# Fitting a nanobody to MnmG

A lone glycine, the only residue of this binding site without a side chain, sits in a short loop amid a mostly helical surface. The target is MnmG, a tRNA modification protein from Gammaproteobacteria, and the binder is a 125-residue nanobody.

Target sequence: MQAKYHGYIERQQEEIERQQRNEHKHLPADLNYQQVRGLSAEVCEKLAATRPETIGQAARIPGMTPAAVSLLLVYLKKAGQARQSA

Starting nanobody: QVQLVESGGGSVQAGGSLRLSCAASGNISSLLAMGWFRQGPGKEREGVASIVPEIDRTYYTDSVKGRFTISQDNAKNTIYLQMNSLKPEDTAMYFCAGREYSGDIDFLGGDYNYWGRGTQVTVSS

Predicted starting complex, target first:
């Protein structure tokens, strides 16, 4: 019992910290949202019109879903990997 | 095509724990997300938990938050569902599902392309 609750608390804290780090991740001003695989045209239009500076700002746009935010995060990770190859 | 194989189901008393596993094989690079769904007796199938493996981001339905944990082992292309503090209402056939890069709809919704055969979880009082 105690070990299960202790491990649960540690995992909860790790998830909170991860969410906070994602909140501040930068969205490049020149990002072409049509290149983000899986986004609907409607969501692309909202992102292009709003031009959020961070994932947190994007997540707060009316009509944004957790799935759309995750697609952005996957894209940013892959774009970061592509920049590392010269 | 992607194949999904669940394991770890069984019978436990209320308050007990079980760990489900789902091994994925085939064209795994086509998957954006994997998740667990369940269907209880006489009920509609519902999303339980999902994960986006690339970014290790998880989602849970409200009724399991704090009790269930989804996780992954990328080396084995496997996801897990640790189910603690089980209740009789958790009794259901649990299905593993995989979702391609298609749409920005809720990861606990029904937009999944691949499904396992399911594993039964029974929780007795």
């Amino acid at each position: 019992m105690q070990a299960k609750y202790h491990g649960y608390i540690e995992r909860q804290q790790e998830e909170i910290e991860r969410q906070q780090r994602n909140e501040h991740k930068h969205l490049p001003a020149d990002l072409n949202y049509q290149q983000v695989r899986g986004l609907s045209a409607e969501v692309c239009e909202k992102l292009a019109a709003t031009r959020p500076e961070t994932i947190g700002q994007a997540a707060r746009i009316p009509g944004m879903t957790p799935a759309a935010v995750s697609l952005l995060l996957v894209y940013l990770k892959k774009a970061g990997q592509a920049r590392q190859s010269a | 095509q992607v194949q999904l194989v669940e394991s770890g189901g069984g019978s436990v008393q209320a308050g007990g724990s079980l760990r489900l596993s789902c091994a994925a094989s085939g064209n795994i690079s086509s998957l954006l997300a994997m998740g667990w769904f369940r269907q209880g007796p006489g009920k509609e199938r519902e999303g339980v938990a999902s994960i986006v493996p690339e970014i290790d981001r998880t989602y849970y339905t409200d009724s399991v938050k704090g009790r269930f944990t989804i996780s992954q082992d990328n080396a084995k292309n496997t996801i897990y569902l640790q189910m603690n503090s089980l209740k009789p209402e958790d009794t259901a056939m649990y299905f593993c599902a995989g979702r391609e890069y298609s749409g920005d709809i809720d990861f606990l919704g029904g937009d999944y392309n691949y499904w396992g055969r399911g594993t039964q979880v029974t929780v007795s009082s």

All structures and binding effects described here are computed predictions, and none has been measured. Numbering runs sequentially along each chain, without an antibody scheme. Each trial mutates the current lead, the best design so far, and is compared with it.

Trial 1. Leu32Phe + Ser102Gly + Gly103Glu gives a large predicted gain and becomes the current lead. In CDR1, Phe32 extends leucine's contact with target Leu71 to Ser70 and Val74. In CDR3, Glu103 trades a backbone hydrogen bond to target Gly38 for bonds to Ser40 and Thr65 and packing against Leu39, Ser40, Val43 and Ala68, while Gly102 only grazes the surface. The nanobody shifts, and its Asp56 loses a salt bridge to target Arg18. Broader packing may outweigh that cost, though no single mutation can take the credit.

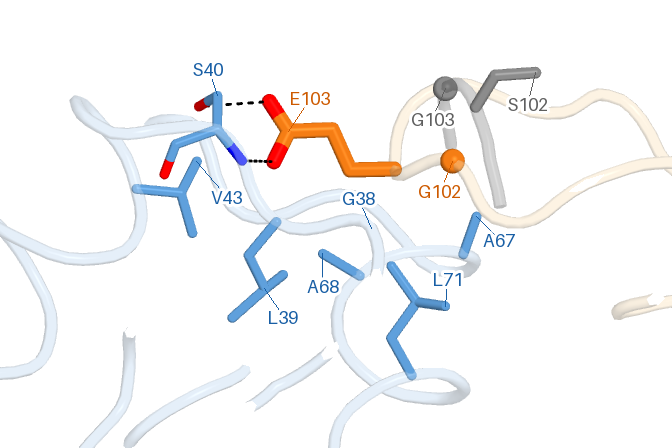
Gly103Glu and Ser102Gly near target Gly38, Leu39 and Ser40, with the old binder laid onto the new pose, old side chains gray, new ones orange and target residues blue. These views use one predicted model apiece and draw its polar contacts as dashes; the text goes by what most predictions agree on, which may be fewer bonds.

Trial 2. Arg57Asn + Phe107Leu is less likely to bind, by the model, and is set aside. In CDR2, Asn57 turns a faint contact with target Asn22 into a hydrogen bond, and in CDR3, Leu107 reaches target Pro66 as well as Ala67. Losses elsewhere may cost more: binder Ser29, Phe32 and Glu54 let go of target Arg37, Val74 and Lys78, respectively.

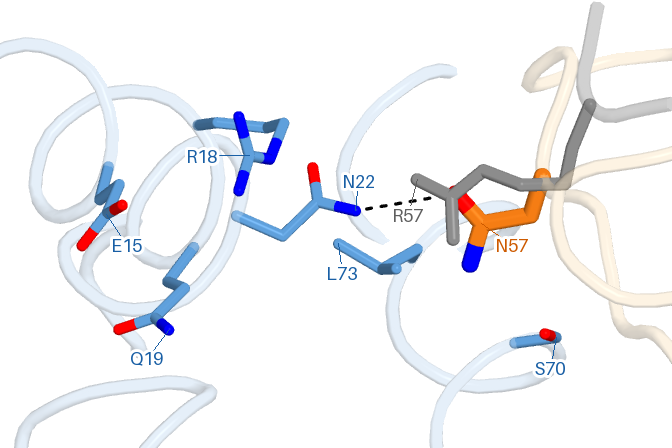
Arg57Asn with target Asn22, Ser70 and Leu73.

Trial 3. With Gly102Val + Glu103Trp, the modelled interface deteriorates sharply, and the nanobody cannot be placed reliably. The original pair lies along target Gly38 to Ser40. A branched valine and a bulky indole may crowd that loop, and tryptophan lacks glutamate's hydrogen-bond-accepting carboxylate.

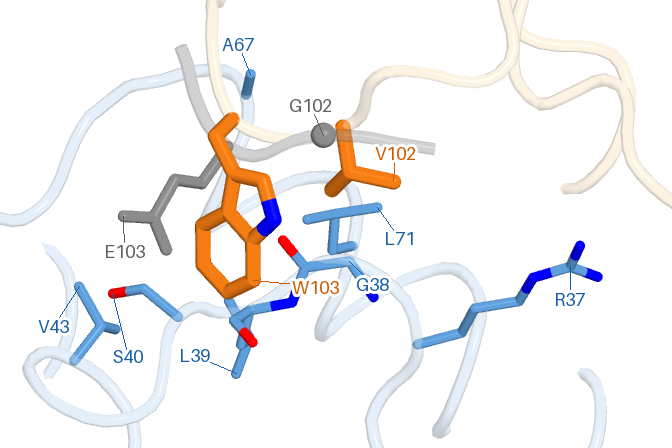
Glu103Trp and Gly102Val laid onto the earlier pose, beside target Arg37 to Ser40.

Trial 4. Arg57Tyr + Glu103Tyr + Asp104Glu brings a large predicted loss, with no dependable binding geometry. In the current lead, Arg57 and Asp104 only brush the target, whereas Glu103 bonds to target Ser40. The ring at 103 is therefore the natural suspect, although it is not tested alone.

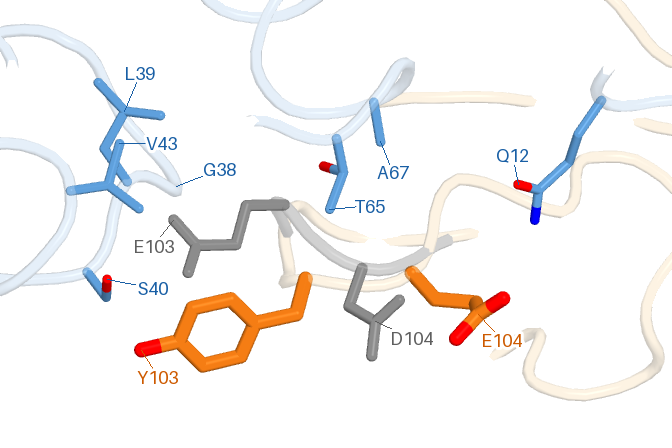
Glu103Tyr and Asp104Glu laid onto the earlier pose, near target Ser40, Thr65 and Ala67.

Trial 5. Thr58Arg + Asp104Tyr + Asp106Glu is a predicted loss. Binder Tyr104 rests on target Ala67, which aspartate only skimmed, Arg58 just reaches target Glu15, and position 106 still has no lasting partner. These small additions do not explain the decline.

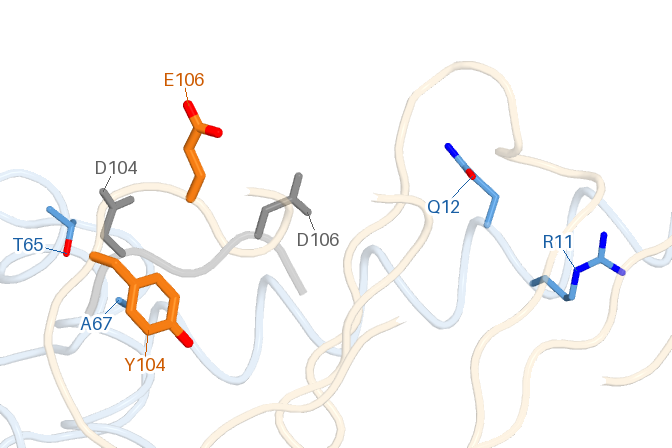
Asp104Tyr and Asp106Glu with target Arg11, Gln12, Thr65 and Ala67.

Trial 6. The modelled interface deteriorates with Arg57Leu + Phe107Leu + Gly109Pro. The nanobody docks differently: its Leu57 grazes target Val74, position 107 leaves target Ala67, and Pro109, like the glycine before it, stays out of contact. Proline restricts the backbone and might reshape CDR3, but its effect cannot be separated from the others.

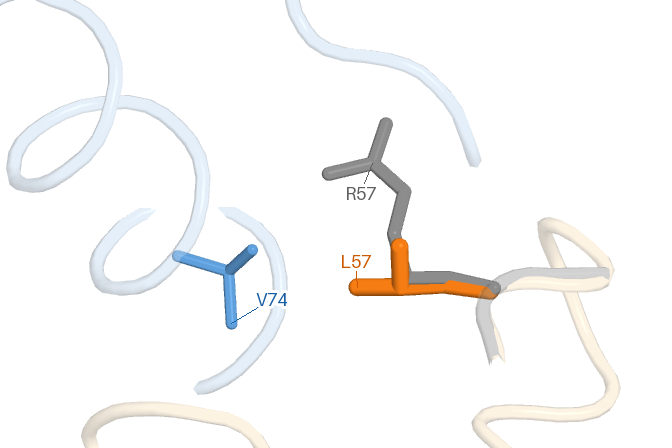
Arg57Leu near target Val74, with the old binder laid onto the new pose.

Trial 7. Gly102Phe + Phe107Tyr is far less likely to bind, by the model, and yields no trustworthy complex. Binder Gly102 lies close to target Gly38, Ala67 and Leu71, where a phenyl ring may not fit. The added hydroxyl at 107 could also be awkward beside the methyl group of target Ala67.

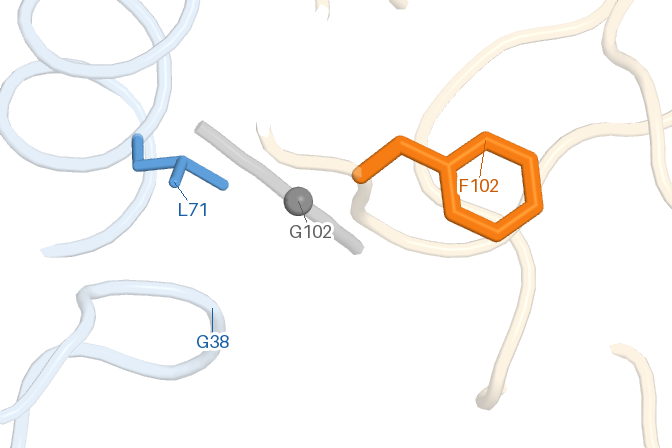
Gly102Phe laid onto the earlier pose, beside target Gly38 and Leu71.

Trial 8. A large predicted loss follows Phe32Asn + Tyr101Leu, leaving the nanobody's placement uncertain. Both original rings lean on target Leu71, and Tyr101 in CDR3 also meets target Arg37 and hydrogen-bonds to Lys78. A small amide and a shorter aliphatic chain probably cover this patch poorly.

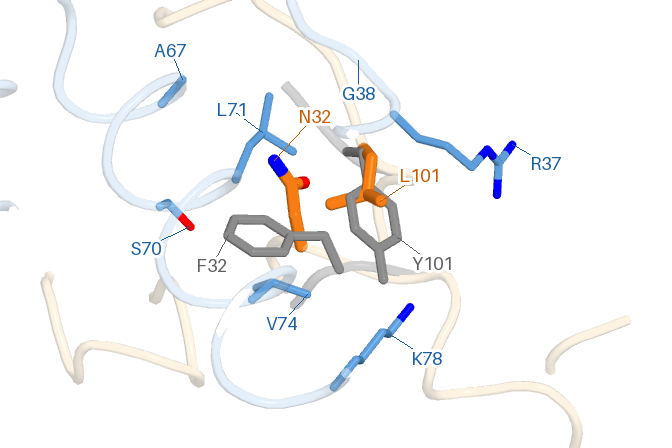
Tyr101Leu and Phe32Asn with target Arg37, Leu71, Val74 and Lys78.

Trial 9. Phe32Trp + Asp106Lys produces a large predicted loss, and no convincing arrangement emerges. Tryptophan may be too big for the space binder Phe32 fills against target Ser70, Leu71 and Val74. Binder Asp106 has no stable contact, but reversing its charge could still disturb CDR3.

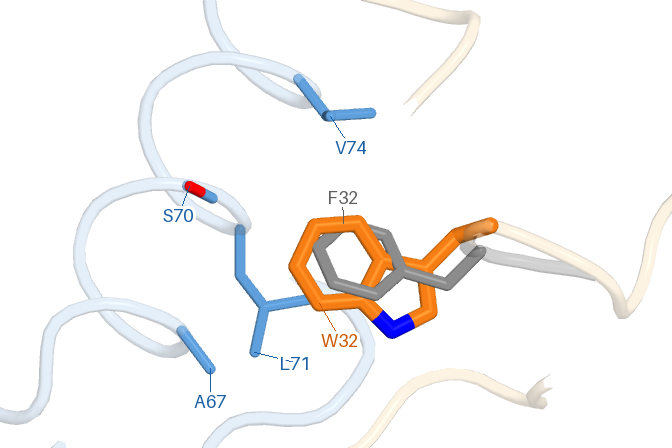
Phe32Trp laid onto the earlier pose, against target Ser70, Leu71 and Val74.

Trial 10. With Phe107Leu + Gly110Leu, the modelled interface improves, and this becomes the current lead. Binder Leu107 touches target Pro66 in addition to Ala67, while position 110 remains without a regular partner. As the nanobody shifts, its Asp56 regains the salt bridge to target Arg18 and its Glu54 settles against target Lys77. Hydrogen bonds to target Arg37 and Lys78 go, as does the contact of binder Phe32 with target Val74. Phe107Leu also appears in two losing trials, so its companions seem to matter.

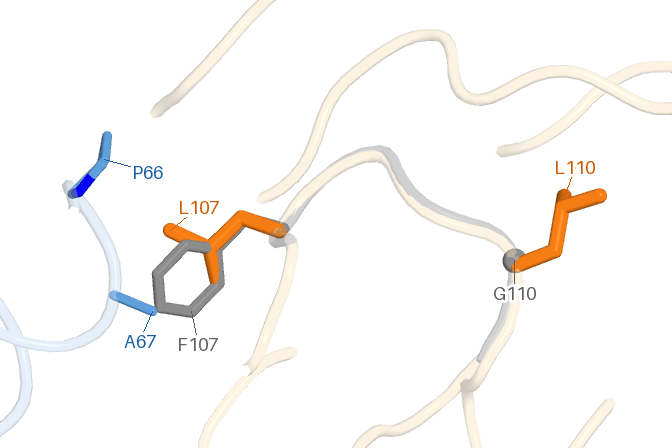
Phe107Leu and Gly110Leu with target Pro66 and Ala67, the old binder laid onto the new pose.

Trial 11. Arg57Asn + Leu107Val is more likely to bind, by the model, and takes over as the current lead. Where arginine lay against target Leu73, the compact Asn57 amide hydrogen-bonds to target Asn22 and Ser70. Val107 keeps target Ala67 but releases Pro66. Binder Phe32 now reaches that alanine too, and framework Tyr60 meets target Glu15. Arg57Asn is part of a loss in trial 2, so its value may depend on the surrounding sequence and pose.

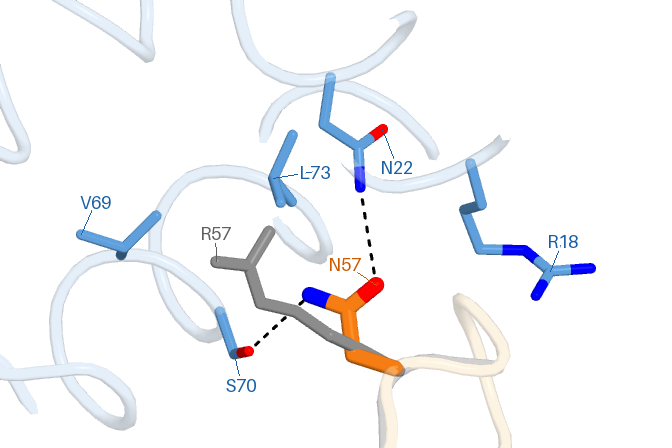
Arg57Asn among target Arg18, Asn22, Ser70 and Leu73.

Trial 12. Ile55Thr + Tyr101His causes a large predicted loss, with no reliable docking. In CDR2, Ile55 nestles against target Ser70, Leu73 and Val74, while binder Tyr101 spans target Arg37 and Leu71. Both replacements are smaller and more polar, which probably suits these largely nonpolar contacts badly.

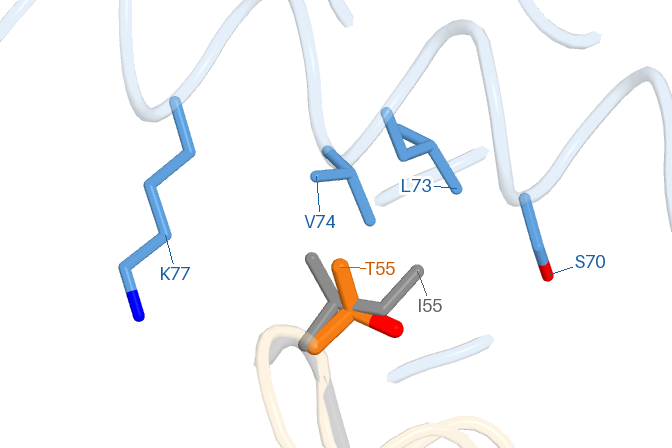
Ile55Thr laid onto the earlier pose, near target Ser70, Leu73 and Val74.

Trial 13. Under Glu103Ser + Val107Phe, the modelled interface deteriorates. Ser103 exchanges glutamate's packing against target Leu39 and Ser40 for hydrogen bonds to Gly38, Ser40 and Thr65, and Phe107 stays on target Ala67. Binder Phe32 slides from target Ala67 toward Val74, and binder Glu54 loses its salt bridge to target Lys77. The new bonds apparently do not repay the lost packing and charge pairing.

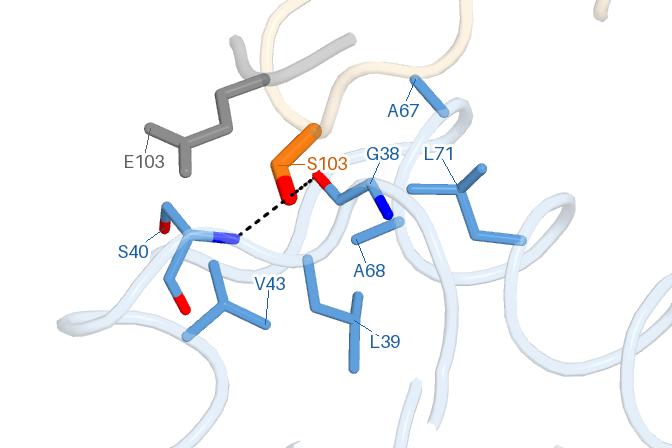
Glu103Ser beside target Gly38, Leu39 and Ser40.

Trial 14. Asp56Asn + Tyr101Leu is much less likely to bind, by the model. Neutral Asn56 retains packing and a backbone hydrogen bond with target Arg18 but cannot form aspartate's salt bridges to Arg11 and Arg18. Leu101 holds on to target Arg37 yet falls short of Leu71. Either the missing charge or the missing ring could be responsible.

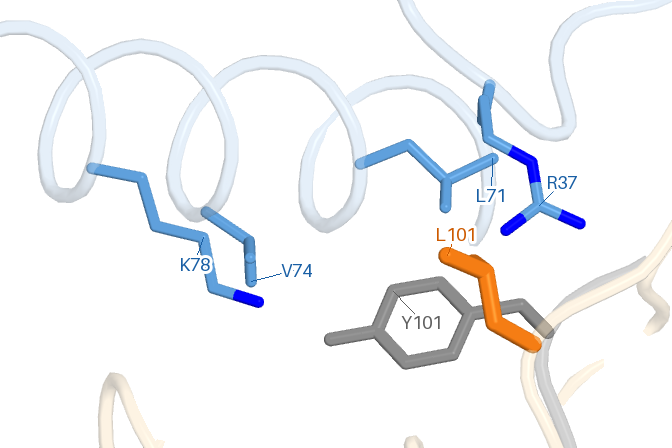
Tyr101Leu with target Arg37, Leu71, Val74 and Lys78.

Trial 15. Phe32Leu + Glu103Ser + Ile105Val leads to a large predicted loss. Leu32 keeps target Leu71 but gives up Ala67 and Ser70, and Val105 in CDR3 leaves target Ala67, merely brushing Thr65. Ser103 still touches target Leu39 and adds hydrogen bonds to that loop's backbone. Shrinking all these side chains together probably leaves the interface too loosely filled.

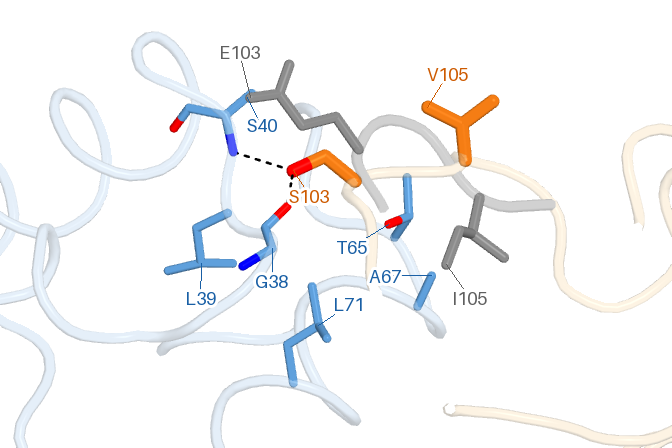
Glu103Ser and Ile105Val near target Leu39, Ser40, Thr65 and Ala67.

Trial 16. Asp56Ser + Glu103Gly makes the modelled interface deteriorate steeply. Ser56 forfeits the salt bridges to target Arg11 and Arg18 and hardly reaches the latter. Gly103 recovers its backbone bond to target Gly38 but has no side chain to lay against Leu39 and Ser40. Thinning the contacts of CDR2 and CDR3 at once plausibly accounts for the result.

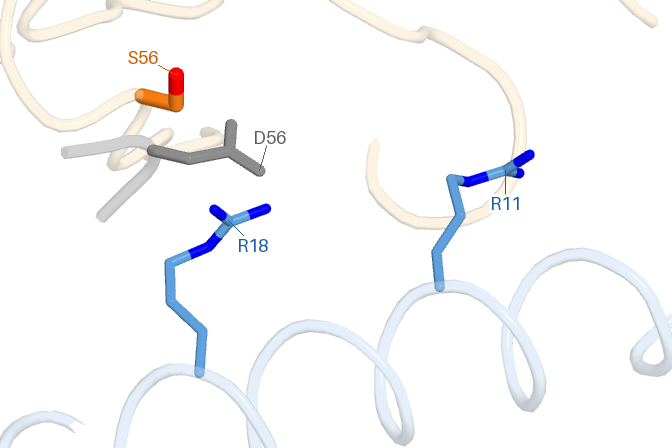
Asp56Ser with target Arg11 and Arg18.

Trial 17. For Ile51Leu + Asp56Met, the outcome is a large predicted loss. Binder position 51 gives up only a marginal contact with target Arg11. Met56 preserves packing and the backbone bond with target Arg18, but the salt bridges vanish, and binder Thr58 and Tyr60 lose contacts with target Glu15. Together with the asparagine and serine variants, this suggests that position 56 needs its negative charge.

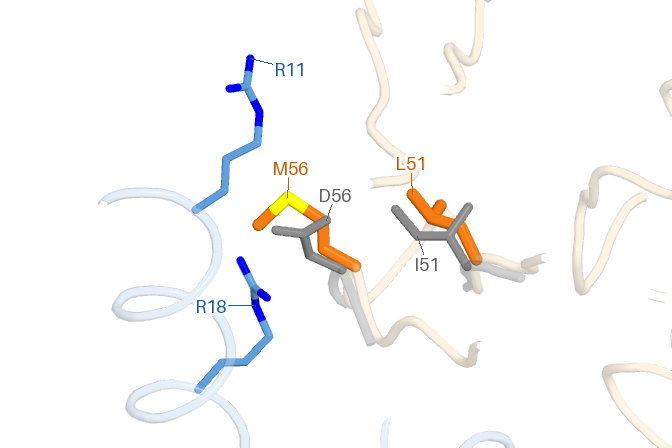
Asp56Met and Ile51Leu with target Arg11 and Arg18.

Trial 18. Phe32Leu + Val107Pro + Leu108Phe is far less likely to bind, by the model. Leu32 retains only target Leu71, Pro107 leaves target Ala67, and position 108 remains unengaged. In the shifted complex, binder Tyr101 and Glu103 gain hydrogen bonds to target Lys78 and Ser40, but salt bridges to target Lys77 and Arg11 break. Again, added hydrogen bonds seem a poor substitute for packing and paired charges.

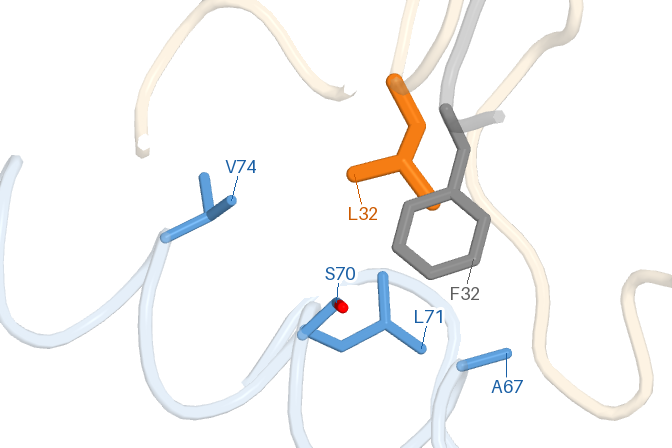
Phe32Leu against target Ala67, Ser70, Leu71 and Val74.

Trial 19. Phe32Tyr + Val107Ile results in a large predicted loss. Tyr32 hydrogen-bonds to target Ser70 and lies against Leu71 and Val74, but neither mutated residue holds target Ala67 any longer. The nanobody moves, gaining hydrogen bonds to target Arg37 and Ser40 while losing salt bridges to Lys77 and Arg11. Even an extra hydroxyl and methylene may be enough to push CDR2 out of register.

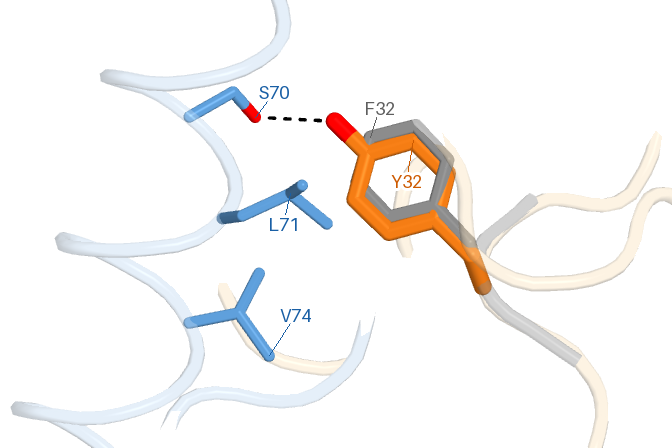
Phe32Tyr near target Ser70, Leu71 and Val74, with the old binder laid onto the new pose.

The best design overall comes from trial 11 and carries Leu32Phe + Arg57Asn + Ser102Gly + Gly103Glu + Phe107Val + Gly110Leu. It represents a large predicted gain over the start, and its interface is modelled with confidence.

Final nanobody: QVQLVESGGGSVQAGGSLRLSCAASGNISSLFAMGWFRQGPGKEREGVASIVPEIDNTYYTDSVKGRFTISQDNAKNTIYLQMNSLKPEDTAMYFCAGREYGEDIDVLGLDYNYWGRGTQVTVSS

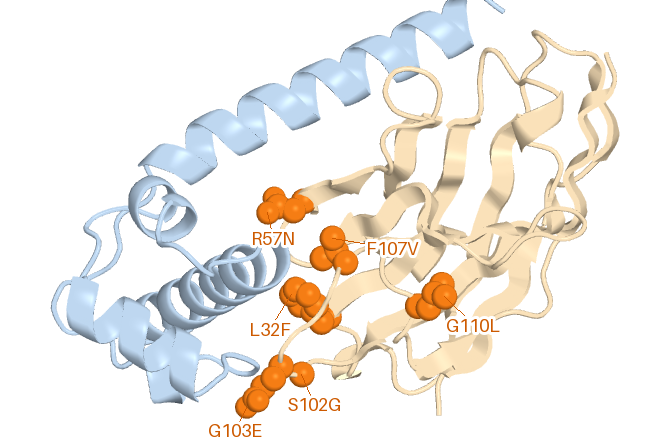
The whole final complex, with the target pale blue, the binder pale orange and side chains that differ from the start as orange spheres.

The predictions favor a binder that covers the target helix from Pro66 to Val74 with closely fitted, mostly nonpolar side chains: Phe32, Ile55 and Tyr101, with Ile105 and Val107 against target Ala67. Around this core they favor acids facing basic residues, with binder Asp56 at target Arg11 and Arg18 and binder Glu54 at target Lys77. Binder Asn57 supplies a short amide for target Asn22 and Ser70, while binder Thr58 and Tyr60 offer hydrogen bonds to target Glu15. Along the target's Gly38 to Ser40 loop, the preferred binder pair is a tiny Gly102 followed by a long, polar Glu103.

The predictions disfavor designs with bulk at binder position 102, aromatic or very short residues at 103, a neutral residue at 56, or replacements for Phe32 and Tyr101. They also disfavor new hydrogen bonds that come at the cost of both packing and salt bridges. Every trial combines mutations, so these preferences for individual positions remain inferences.